A leucine juts from a helix of the target, an HPr domain-containing protein from Eubacteriales, and both chains of an antibody Fv close around it. Every structure here is modelled, and every verdict on binding comes from prediction rather than measurement.

Target: MHKLKICFRQPEDITEFVDIVNQFEYDVDLKSGKNIVDAKSLLGVIAISKADGVELVIHSDECQELLDRLQSYARDRKIA

Starting binder: VH: QVQLQESGPGLVKPSETLSLTCTVSGSSIDTNFWHWVRQPPGKGLEGLGVIFSGIPLLYNSALMSRVTISKDNSKSQVSLKMSSLTAADTAVYYCARSQENDGMDVWGQGTTVTVSS VL: DIQMTQSPSSLSASLGDRVTISCSASQGSGFFFNWYQQKPDGTVKLLIYYPSNLASGVPSRFSGSGSGTDYTLTISSLQPEDIATYYCQQVNISSITFGGGTKLEIK

Computed backbone of the complex, before any changes:
Amino acid sequence: MHKLKICFRQPEDITEFVDIVNQFEYDVDLKSGKNIVDAKSLLGVIAISKADGVELVIHSDECQELLDRLQSYARDRKIA
Amino acid sequence: QVQLQESGPGLVKPSETLSLTCTVSGSSIDTNFWHWVRQPPGKGLEGLGVIFSGIPLLYNSALMSRVTISKDNSKSQVSLKMSSLTAADTAVYYCARSQENDGMDVWGQGTTVTVSS
Amino acid sequence: DIQMTQSPSSLSASLGDRVTISCSASQGSGFFFNWYQQKPDGTVKLLIYYPSNLASGVPSRFSGSGSGTDYTLTISSLQPEDIATYYCQQVNISSITFGGGTKLEIK
């Protein structure tokens, strides 16, 4: 299980993120406080993106490819 | 097993505020997406908005200044409020549920609202 | 604003016919596309989600396909209970938009 703090800087980020996550078969969740949504759900990601402090949770031990593709959404990304 | 029942006033005057409720049985309010959709007479379906766990997600851009969707866990209800009604708001109003696939897989029977003086 | 153009607006077909209903979006945003059936009594059911997955309890004669801006719903062999109006729907970042509907009748 891997965790990554993320943020979406523009609306297009959300649809791109959901498209990427849907390319992987293992479970991926987004969390903010008590709220948990399936990261493969567009409405779910829209819902959680409105909250502060969004954390990605990948339910796989072997997820490096997904982690690499999602780095542009990391909370402290330095380049737009 | 999941059932949705809309209720509301039926007849409302122009410029007033519509208040509708959707009573949910067989499902938790906080784990699903709750939609309001309307259908004017002889016309197609029109989405009004969706809420998740008390958080408003999407509102119809043409209506967003007039529409509020909310929930009440203690009553197992999802509510729609729409202000500044006109005759164009006459329609059948449905509530619906979606889960992680974003398709509205459970619908209420609908409630007719007529806006007339 | 995404506009959804659904065609035909009405369709008359015989029992057993293969029926195809088309839906086009003014701009495509991928696979977030669903189909619904509304019976004459107003009852609405989800048929297809994303845009080719069959919803639970939906007969296998229904299928969906498409990509980009163009999507289709197919009924492989029309049955009497398929008399309904069919709506496509797109979910995108800003809105949930329905097509104008296709009224299907049996001649």
């Amino acid at each position: 299980m891997h965790k990554l703090k993320i943020c979406f800087r523009q609306p297009e980020d959300i649809t791109e993120f959901v498209d990427i996550v849907n390319q992987f078969e293992y479970d991926v969740d987004l969390k903010s406080g008590k709220n948990i949504v399936d990261a493969k759900s567009l409405l779910g990601v829209i819902a959680i993106s409105k909250a502060d402090g969004v954390e990605l949770v990948i339910h796989s031990d072997e997820c490096q490819e997904l982690l690499d593709r999602l780095q542009s959404y990391a909370r402290d990304r330095k380049i737009a | 097993q999941v059932q949705l029942q809309e209720s509301g006033p039926g007849l409302v005057k122009p410029s007033e505020t519509l208040s509708l409720t959707c009573t949910v049985s067989g499902s938790s309010i906080d784990t699903n997406f709750w939609h309001w959709v309307r259908q004017p007479p002889g016309k197609g379906l029109e989405g009004l908005g969706v809420i998740f766990s008390g958080i408003p997600l999407l509102y119809n851009s043409a209506l967003m200044s007039r529409v509020t969707i909310s929930k009440d866990n203690s009553k197992s209800q999802v509510s729609l409020k729409m202000s500044s009604l006109t005759a164009a708001d006459t329609a059948v109003y449905y509530c619906a549920r979606s889960q992680e696939n974003d398709g509205m897989d459970v619908w209420g029977q609908g409630t007719t609202v007529t806006v007339s003086s | 604003d995404i506009q959804m153009t659904q065609s035909p607006s009405s369709l008359s077909a015989s029992l057993g016919d293969r029926v195809t209903i088309s839906c086009s979006a003014s701009q495509g945003s991928g696979f977030f596309f669903n189909w619904y059936q509304q019976k004459p009594d107003g009852t609405v059911k989800l048929l297809i989600y994303y845009p080719s997955n069959l919803a639970s309890g939906v007969p296998s004669r229904f299928s969906g396909s498409g990509s980009g801006t163009d999507y289709t719903l197919t009924i492989s062999s029309l049955q009497p209970e398929d008399i309904a109006t069919y709506y496509c729907q797109q979910v995108n970042i800003s809105s949930i938009t329905f097509g104008g509907g296709t009224k299907l009748e049996i001649k």

That leucine is target L43, flanked by S41, L42 and G44. Numbering runs sequentially along each chain, without an antibody scheme. Each round mutates the template, the best design so far.

## Round 1: Heavy-chain 33 and 50

The binder is changed by heavy-chain F33->V/V50->R. F33 rests on target L43 and G44, and V50 grazes L43. What follows for predicted binding is severe impairment. No reliable pose emerges; shrinking one hydrophobic neighbor of L43 and charging another could both hurt.

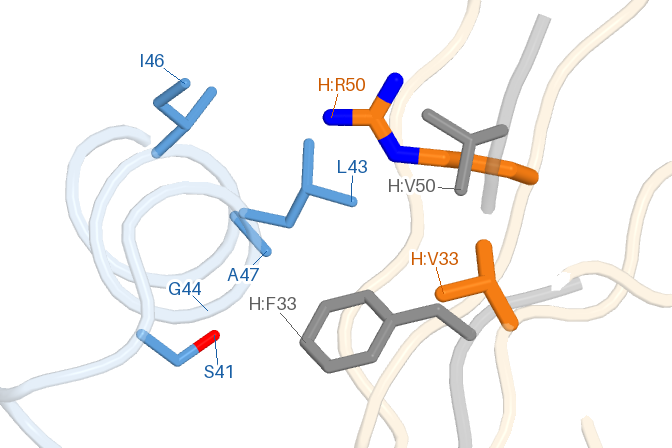
Heavy-chain F33->V/V50->R near target L43 and G44, with old side chains gray, new ones orange and target residues blue. The close-ups each come from a single predicted structure, whose polar contacts are dashed; only those that persist from model to model count as bonds in the text.

## Round 2: Larger aromatics

Heavy-chain D102->Y/light-chain F32->W replaces an aspartate hydrogen-bonded to target S41 and the L42 and L43 backbone, and a phenylalanine against target V18 and L42. This variant is predicted to bind far less tightly than the template. It cannot be placed confidently, perhaps through lost hydrogen bonds or crowding.

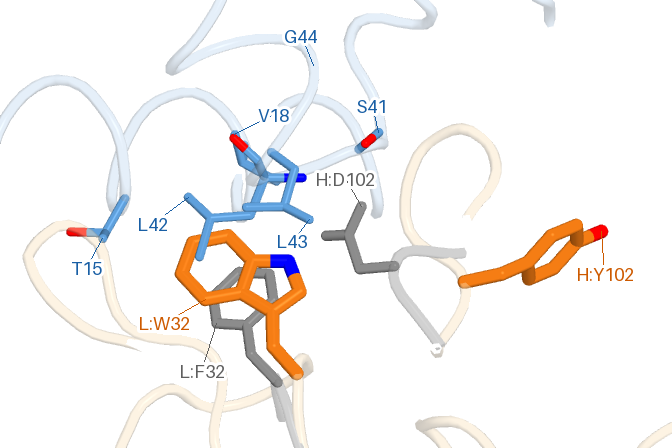
Heavy-chain D102->Y/light-chain F32->W, laid onto the template's pose near target V18, S41, L42 and L43.

## Round 3: The second CDRs

In heavy-chain S53->F/light-chain Y50->D, the outgoing serine hydrogen-bonds to target N35, and the tyrosine skims target S41 and L42. Predicted affinity sinks far below the template's. With no dependable structure, the cause stays open.

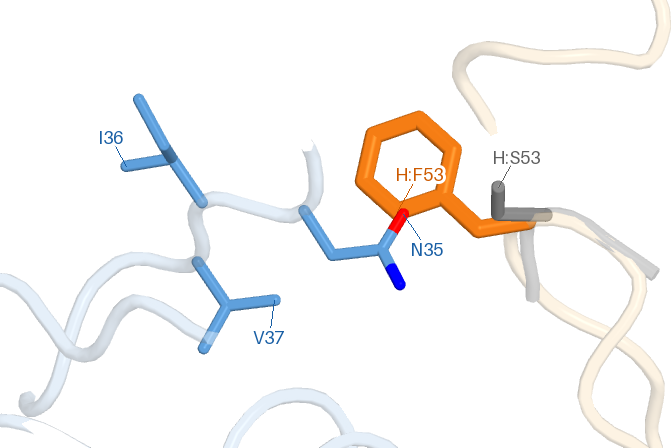
Heavy-chain S53->F beside target N35, I36 and V37.

## Round 4: Branched side chains

Heavy-chain S53->V/light-chain I93->L changes that serine again, plus an isoleucine lying on target P11, I14 and I46. The modelled complex is about as tight as the template's. V53 only brushes target N35, while L93 keeps the old contacts and adds target T15. The hydrogen bond may be dispensable, or offset by new packing.

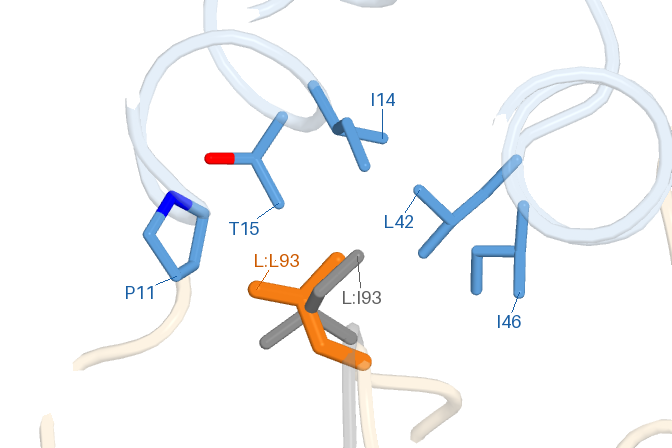
Light-chain I93->L among target P11, I14, T15 and I46.

## Round 5: Heavy-chain 56 and 102

Heavy-chain P56->D/D102->A removes a proline just reaching target K50 and the aspartate bonded to target S41. Together, the mutations appear to strongly disfavor predicted binding. No trustworthy pose results. Alanine cannot crowd the site, so lost hydrogen bonds are plausible, though removing proline may also matter.

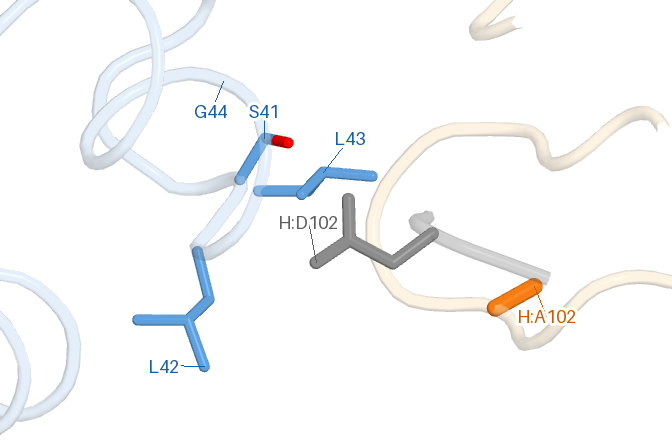
Heavy-chain D102->A beside target S41, L42 and L43.

## Round 6: A pair of arginines

Heavy-chain E100->R/light-chain G30->R replaces a glutamate that sits against target D38 and bonds through its backbone to target S41, and a glycine with no lasting contact. The complex shows improved predicted binding and becomes the template.

R100 forms a salt bridge with D38, while R30 bridges to target D19 and leans on T15. Light-chain Y50 gains a hydrogen bond to D19 as light-chain F31 leaves target D19 and N22. Matching the acidic surface probably helps, though neither arginine is tested alone.

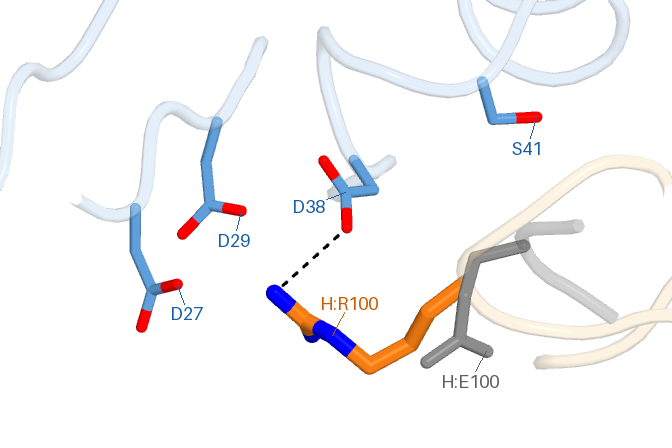
Heavy-chain E100->R near target D27, D29 and D38.

## Round 7: Glutamine and tyrosine

The binder is changed by heavy-chain L57->Q/light-chain R30->Y. L57 touches target A47, and R30 meets target T15 and D19. A large predicted impairment follows. Q57 merely skirts target I46 and K50, and Y30 turns to target E12. Lost hydrophobic packing and the missing salt bridge may both contribute.

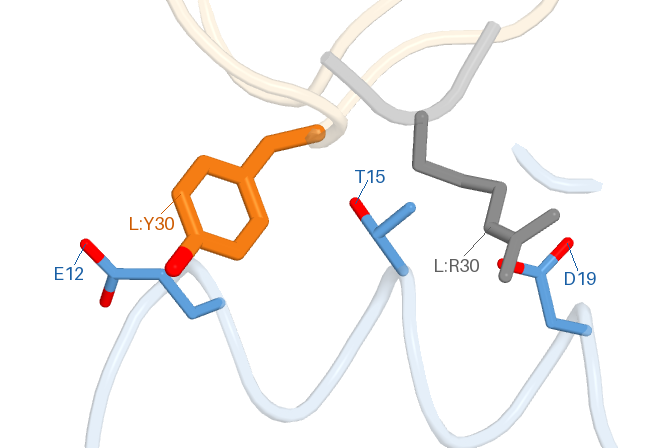
Light-chain R30->Y near target E12, T15 and D19.

## Round 8: Heavy-chain 58 and 101

Heavy-chain L58->W/N101->T alters a leucine against target L43 and an asparagine grazing target S41. The variant is predicted to bind about as tightly as the template. W58 makes no stable contact and T101 still grazes S41, suggesting that L58's contact matters little.

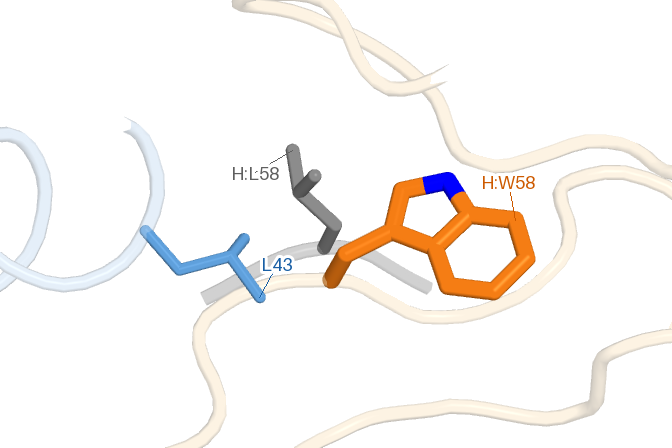
Heavy-chain L58->W near target L43.

## Round 9: Tyrosine and glycine

Heavy-chain L58->Y/light-chain R30->G replaces the same leucine and the arginine on target T15 and D19. Expected affinity sinks below the template's. Neither newcomer holds a contact, and light-chain Y50 loses its bond to D19. Since position 58 tolerates tryptophan, losing arginine is the likelier cause.

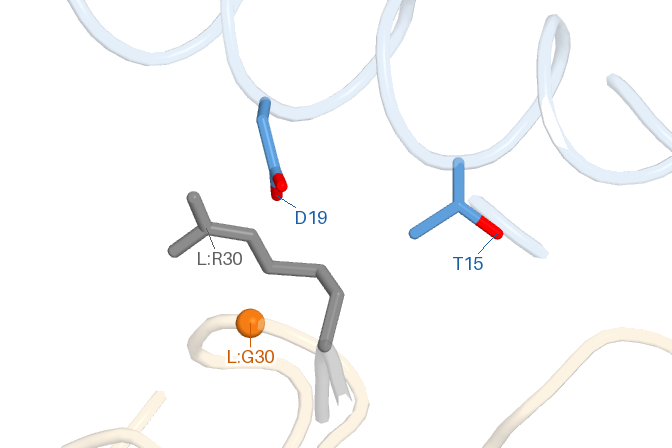
Light-chain R30->G near target T15 and D19.

## Round 10: CDR-H1

In heavy-chain S28->P/F33->L, the old serine has no regular partner, while the phenylalanine covers target L43 and G44. The complex is predicted to be tighter, and both mutations enter the template.

P28 remains free of the target, and L33 keeps the same partners. Heavy-chain S53, I55 and L57 gain contacts with target N35, A47 and L43, respectively. Leucine may let the neighboring loop settle closer, or proline may shape CDR-H1.

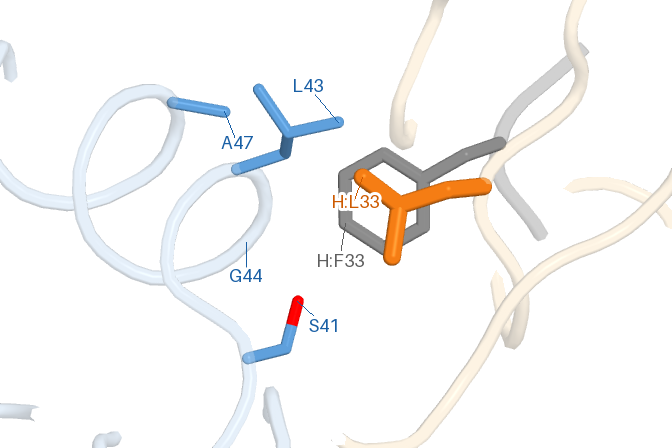
Heavy-chain F33->L beside target L43, G44 and A47.

## Round 11: The third CDRs

Heavy-chain D102->V/light-chain N92->L exchanges the aspartate gripping target S41 through L43 and an asparagine brushing L42. The pair appears to disfavor predicted binding. V102 disengages, and L92 only skims target L42 and I46. Valine's inability to accept side-chain hydrogen bonds is a likely reason.

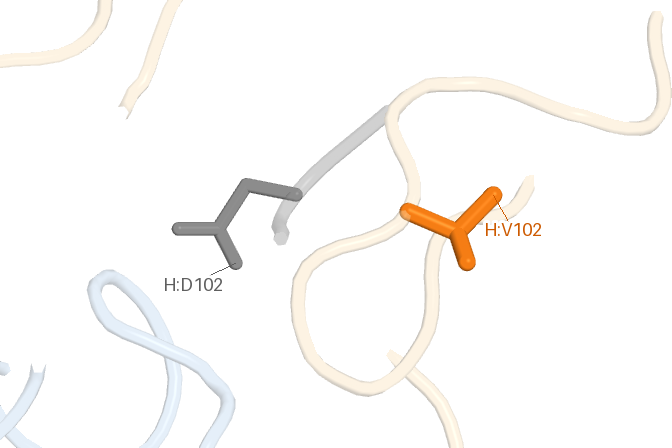
Heavy-chain D102->V, with the old binder laid onto the new pose.

## Round 12: Neighbors in CDR-H3

Heavy-chain N101->Y/D102->W replaces that aspartate and its neighbor, now hydrogen-bonded to target N22 and, backbone to backbone, K40. The complex shows greatly impaired predicted binding. No convincing pose remains; large rings probably fit this polar spot poorly.

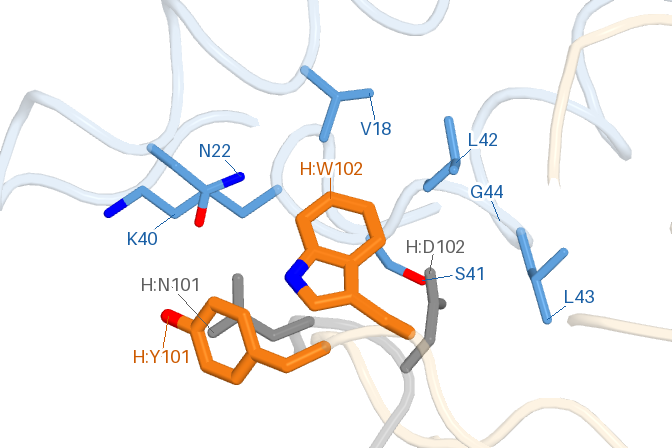
Heavy-chain N101->Y/D102->W near target N22, K40, S41 and L42.

## Round 13: Arginine and serine

The binder is changed by heavy-chain N101->R/light-chain N92->S. N101 bonds to target N22 and K40, and N92 lightly meets target L42. Predicted binding is enhanced, making this the template.

R101 keeps those bonds and adds one to the N22 backbone, while S92 grazes target L42 and I46. Arginine's reach may explain the gain, though serine could contribute.

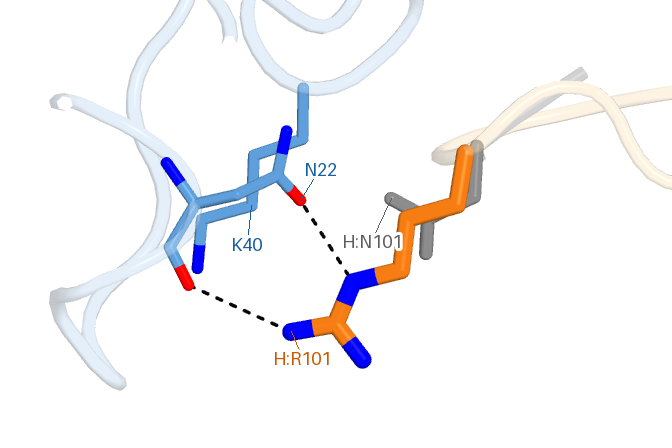
Heavy-chain N101->R beside target N22 and K40.

## Round 14: Aliphatic exchanges

Heavy-chain I29->L/light-chain V91->I changes an isoleucine outside the interface and a valine against target L43. The variant is expected to bind about as tightly as the template. L29 stays uninvolved and I91 still meets L43, suggesting room for slightly more bulk.

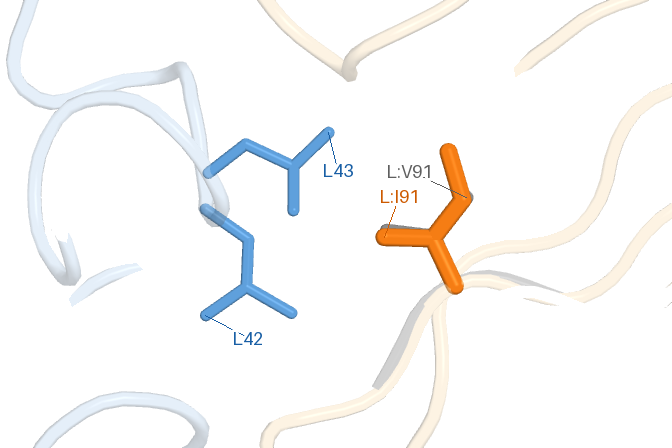
Light-chain V91->I beside target L42 and L43.

## Round 15: Heavy-chain 53 and 100

Heavy-chain S53->I/R100->P replaces the serine bonded to target N35 and the arginine now bridging target D27 and D38. Computed affinity falls below the template's. I53 lies against target N35 and I48, and P100 still touches D38. Lost salt bridges, including light-chain R30's to target D19, probably outweigh the new packing.

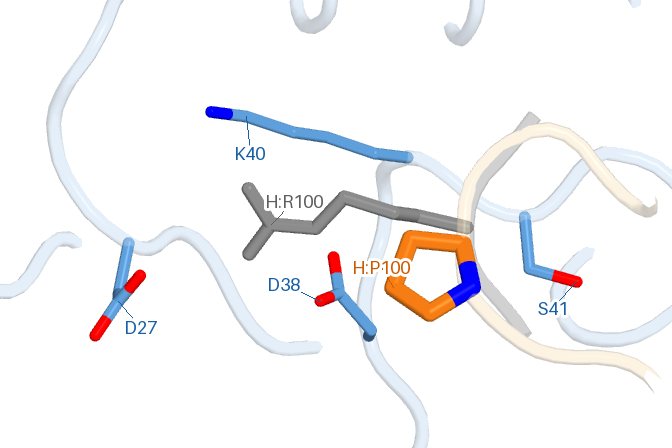
Heavy-chain R100->P near target D27, D38 and K40.

## Round 16: Light-chain 91 and 96

Light-chain V91->I/I96->V alters residues that both press on target L43. The modelled complex is about as tight as before. Both replacements retain that contact, although heavy-chain F52 leaves target A47. Small size changes seem acceptable here.

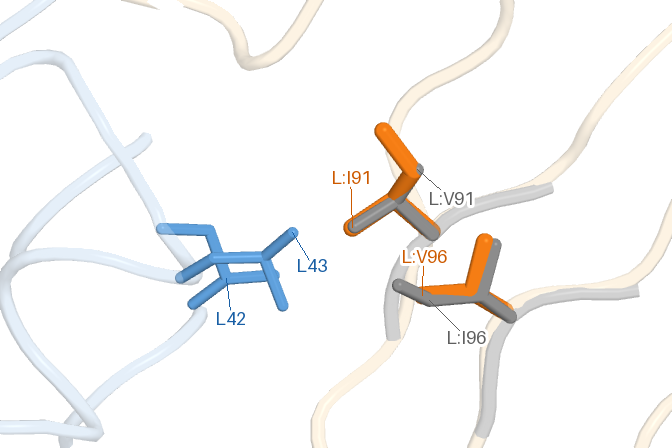
Light-chain V91->I/I96->V beside target L42 and L43.

## Round 17: Light-chain 55 and 91

Light-chain A55->H/V91->I changes an alanine clear of the target and the valine on target L43. The pair appears neutral for predicted binding. H55 finds no steady partner and I91 stays on L43, presumably leaving the interface much as it is.

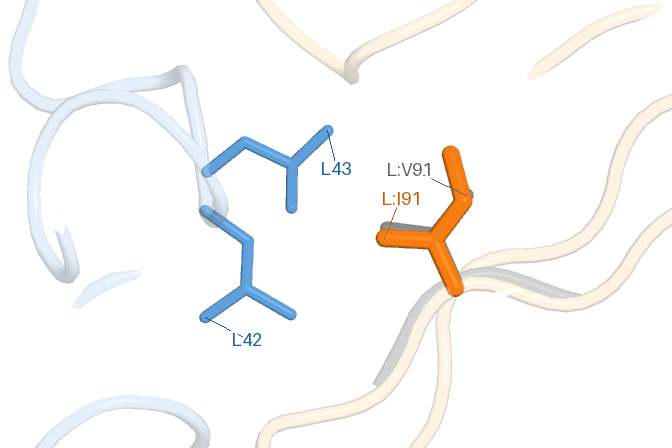
Light-chain V91->I near target L42 and L43.

## Round 18: Glycine and glutamate

Heavy-chain L57->G/light-chain V91->E removes a leucine spanning target L43, I46 and A47, and the valine on L43. The complex shows impaired predicted binding. G57's backbone bonds to target K50, and E91 sits against L43. Stripping hydrophobic cover and placing charge beside leucine are both plausible costs.

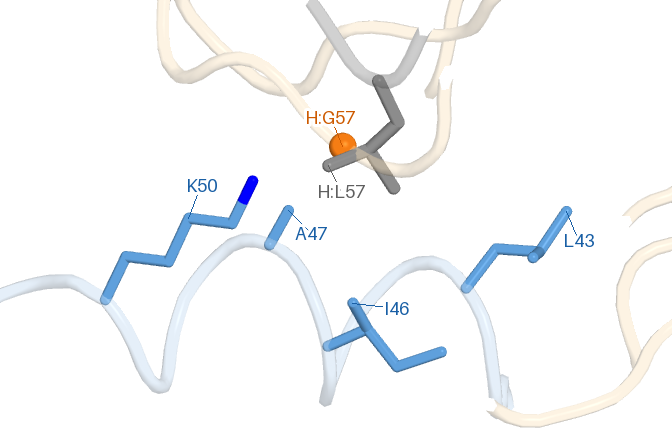
Heavy-chain L57->G near target L43, I46, A47 and K50.

## The resulting binder

The best design comes from round 13 and is predicted to bind far better than the start. It carries heavy-chain S28->P/F33->L/E100->R/N101->R and light-chain G30->R/N92->S.

Final binder: VH: QVQLQESGPGLVKPSETLSLTCTVSGSPIDTNLWHWVRQPPGKGLEGLGVIFSGIPLLYNSALMSRVTISKDNSKSQVSLKMSSLTAADTAVYYCARSQRRDGMDVWGQGTTVTVSS VL: DIQMTQSPSSLSASLGDRVTISCSASQGSRFFFNWYQQKPDGTVKLLIYYPSNLASGVPSRFSGSGSGTDYTLTISSLQPEDIATYYCQQVSISSITFGGGTKLEIK

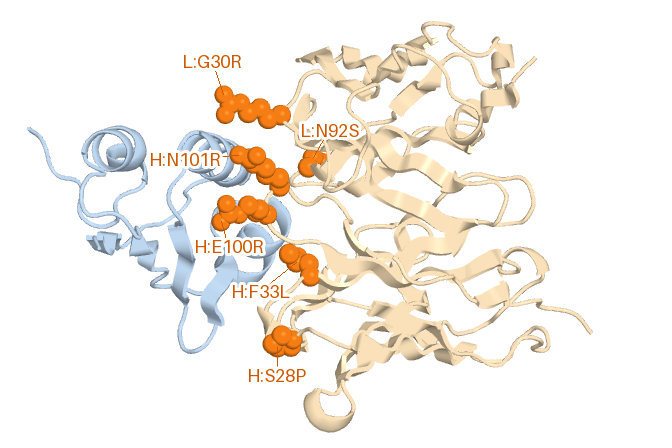
The final complex, with the target pale blue, the binder pale orange and mutated side chains as orange spheres.

The predictions favor a hydrophobic collar around target L43, supplied by heavy-chain L33 and L57 and light-chain V91 and I96, the last two accepting small aliphatic changes. Heavy-chain F52 and light-chain F32 and I93 extend the packing. Within it, they favor aspartate at heavy-chain 102, whose carboxylate suits target S41 and the backbone at the start of the helix. Every variant lacking it fares worse, though each carries another mutation.

Around the rim, the predictions favor arginines: heavy-chain 100 for target D27 and D38, heavy-chain 101 for target N22, and light-chain 30 for target D19. They argue against giving up those salt bridges, replacing heavy-chain D102, or putting charge in place of the hydrophobic side chains around target L43.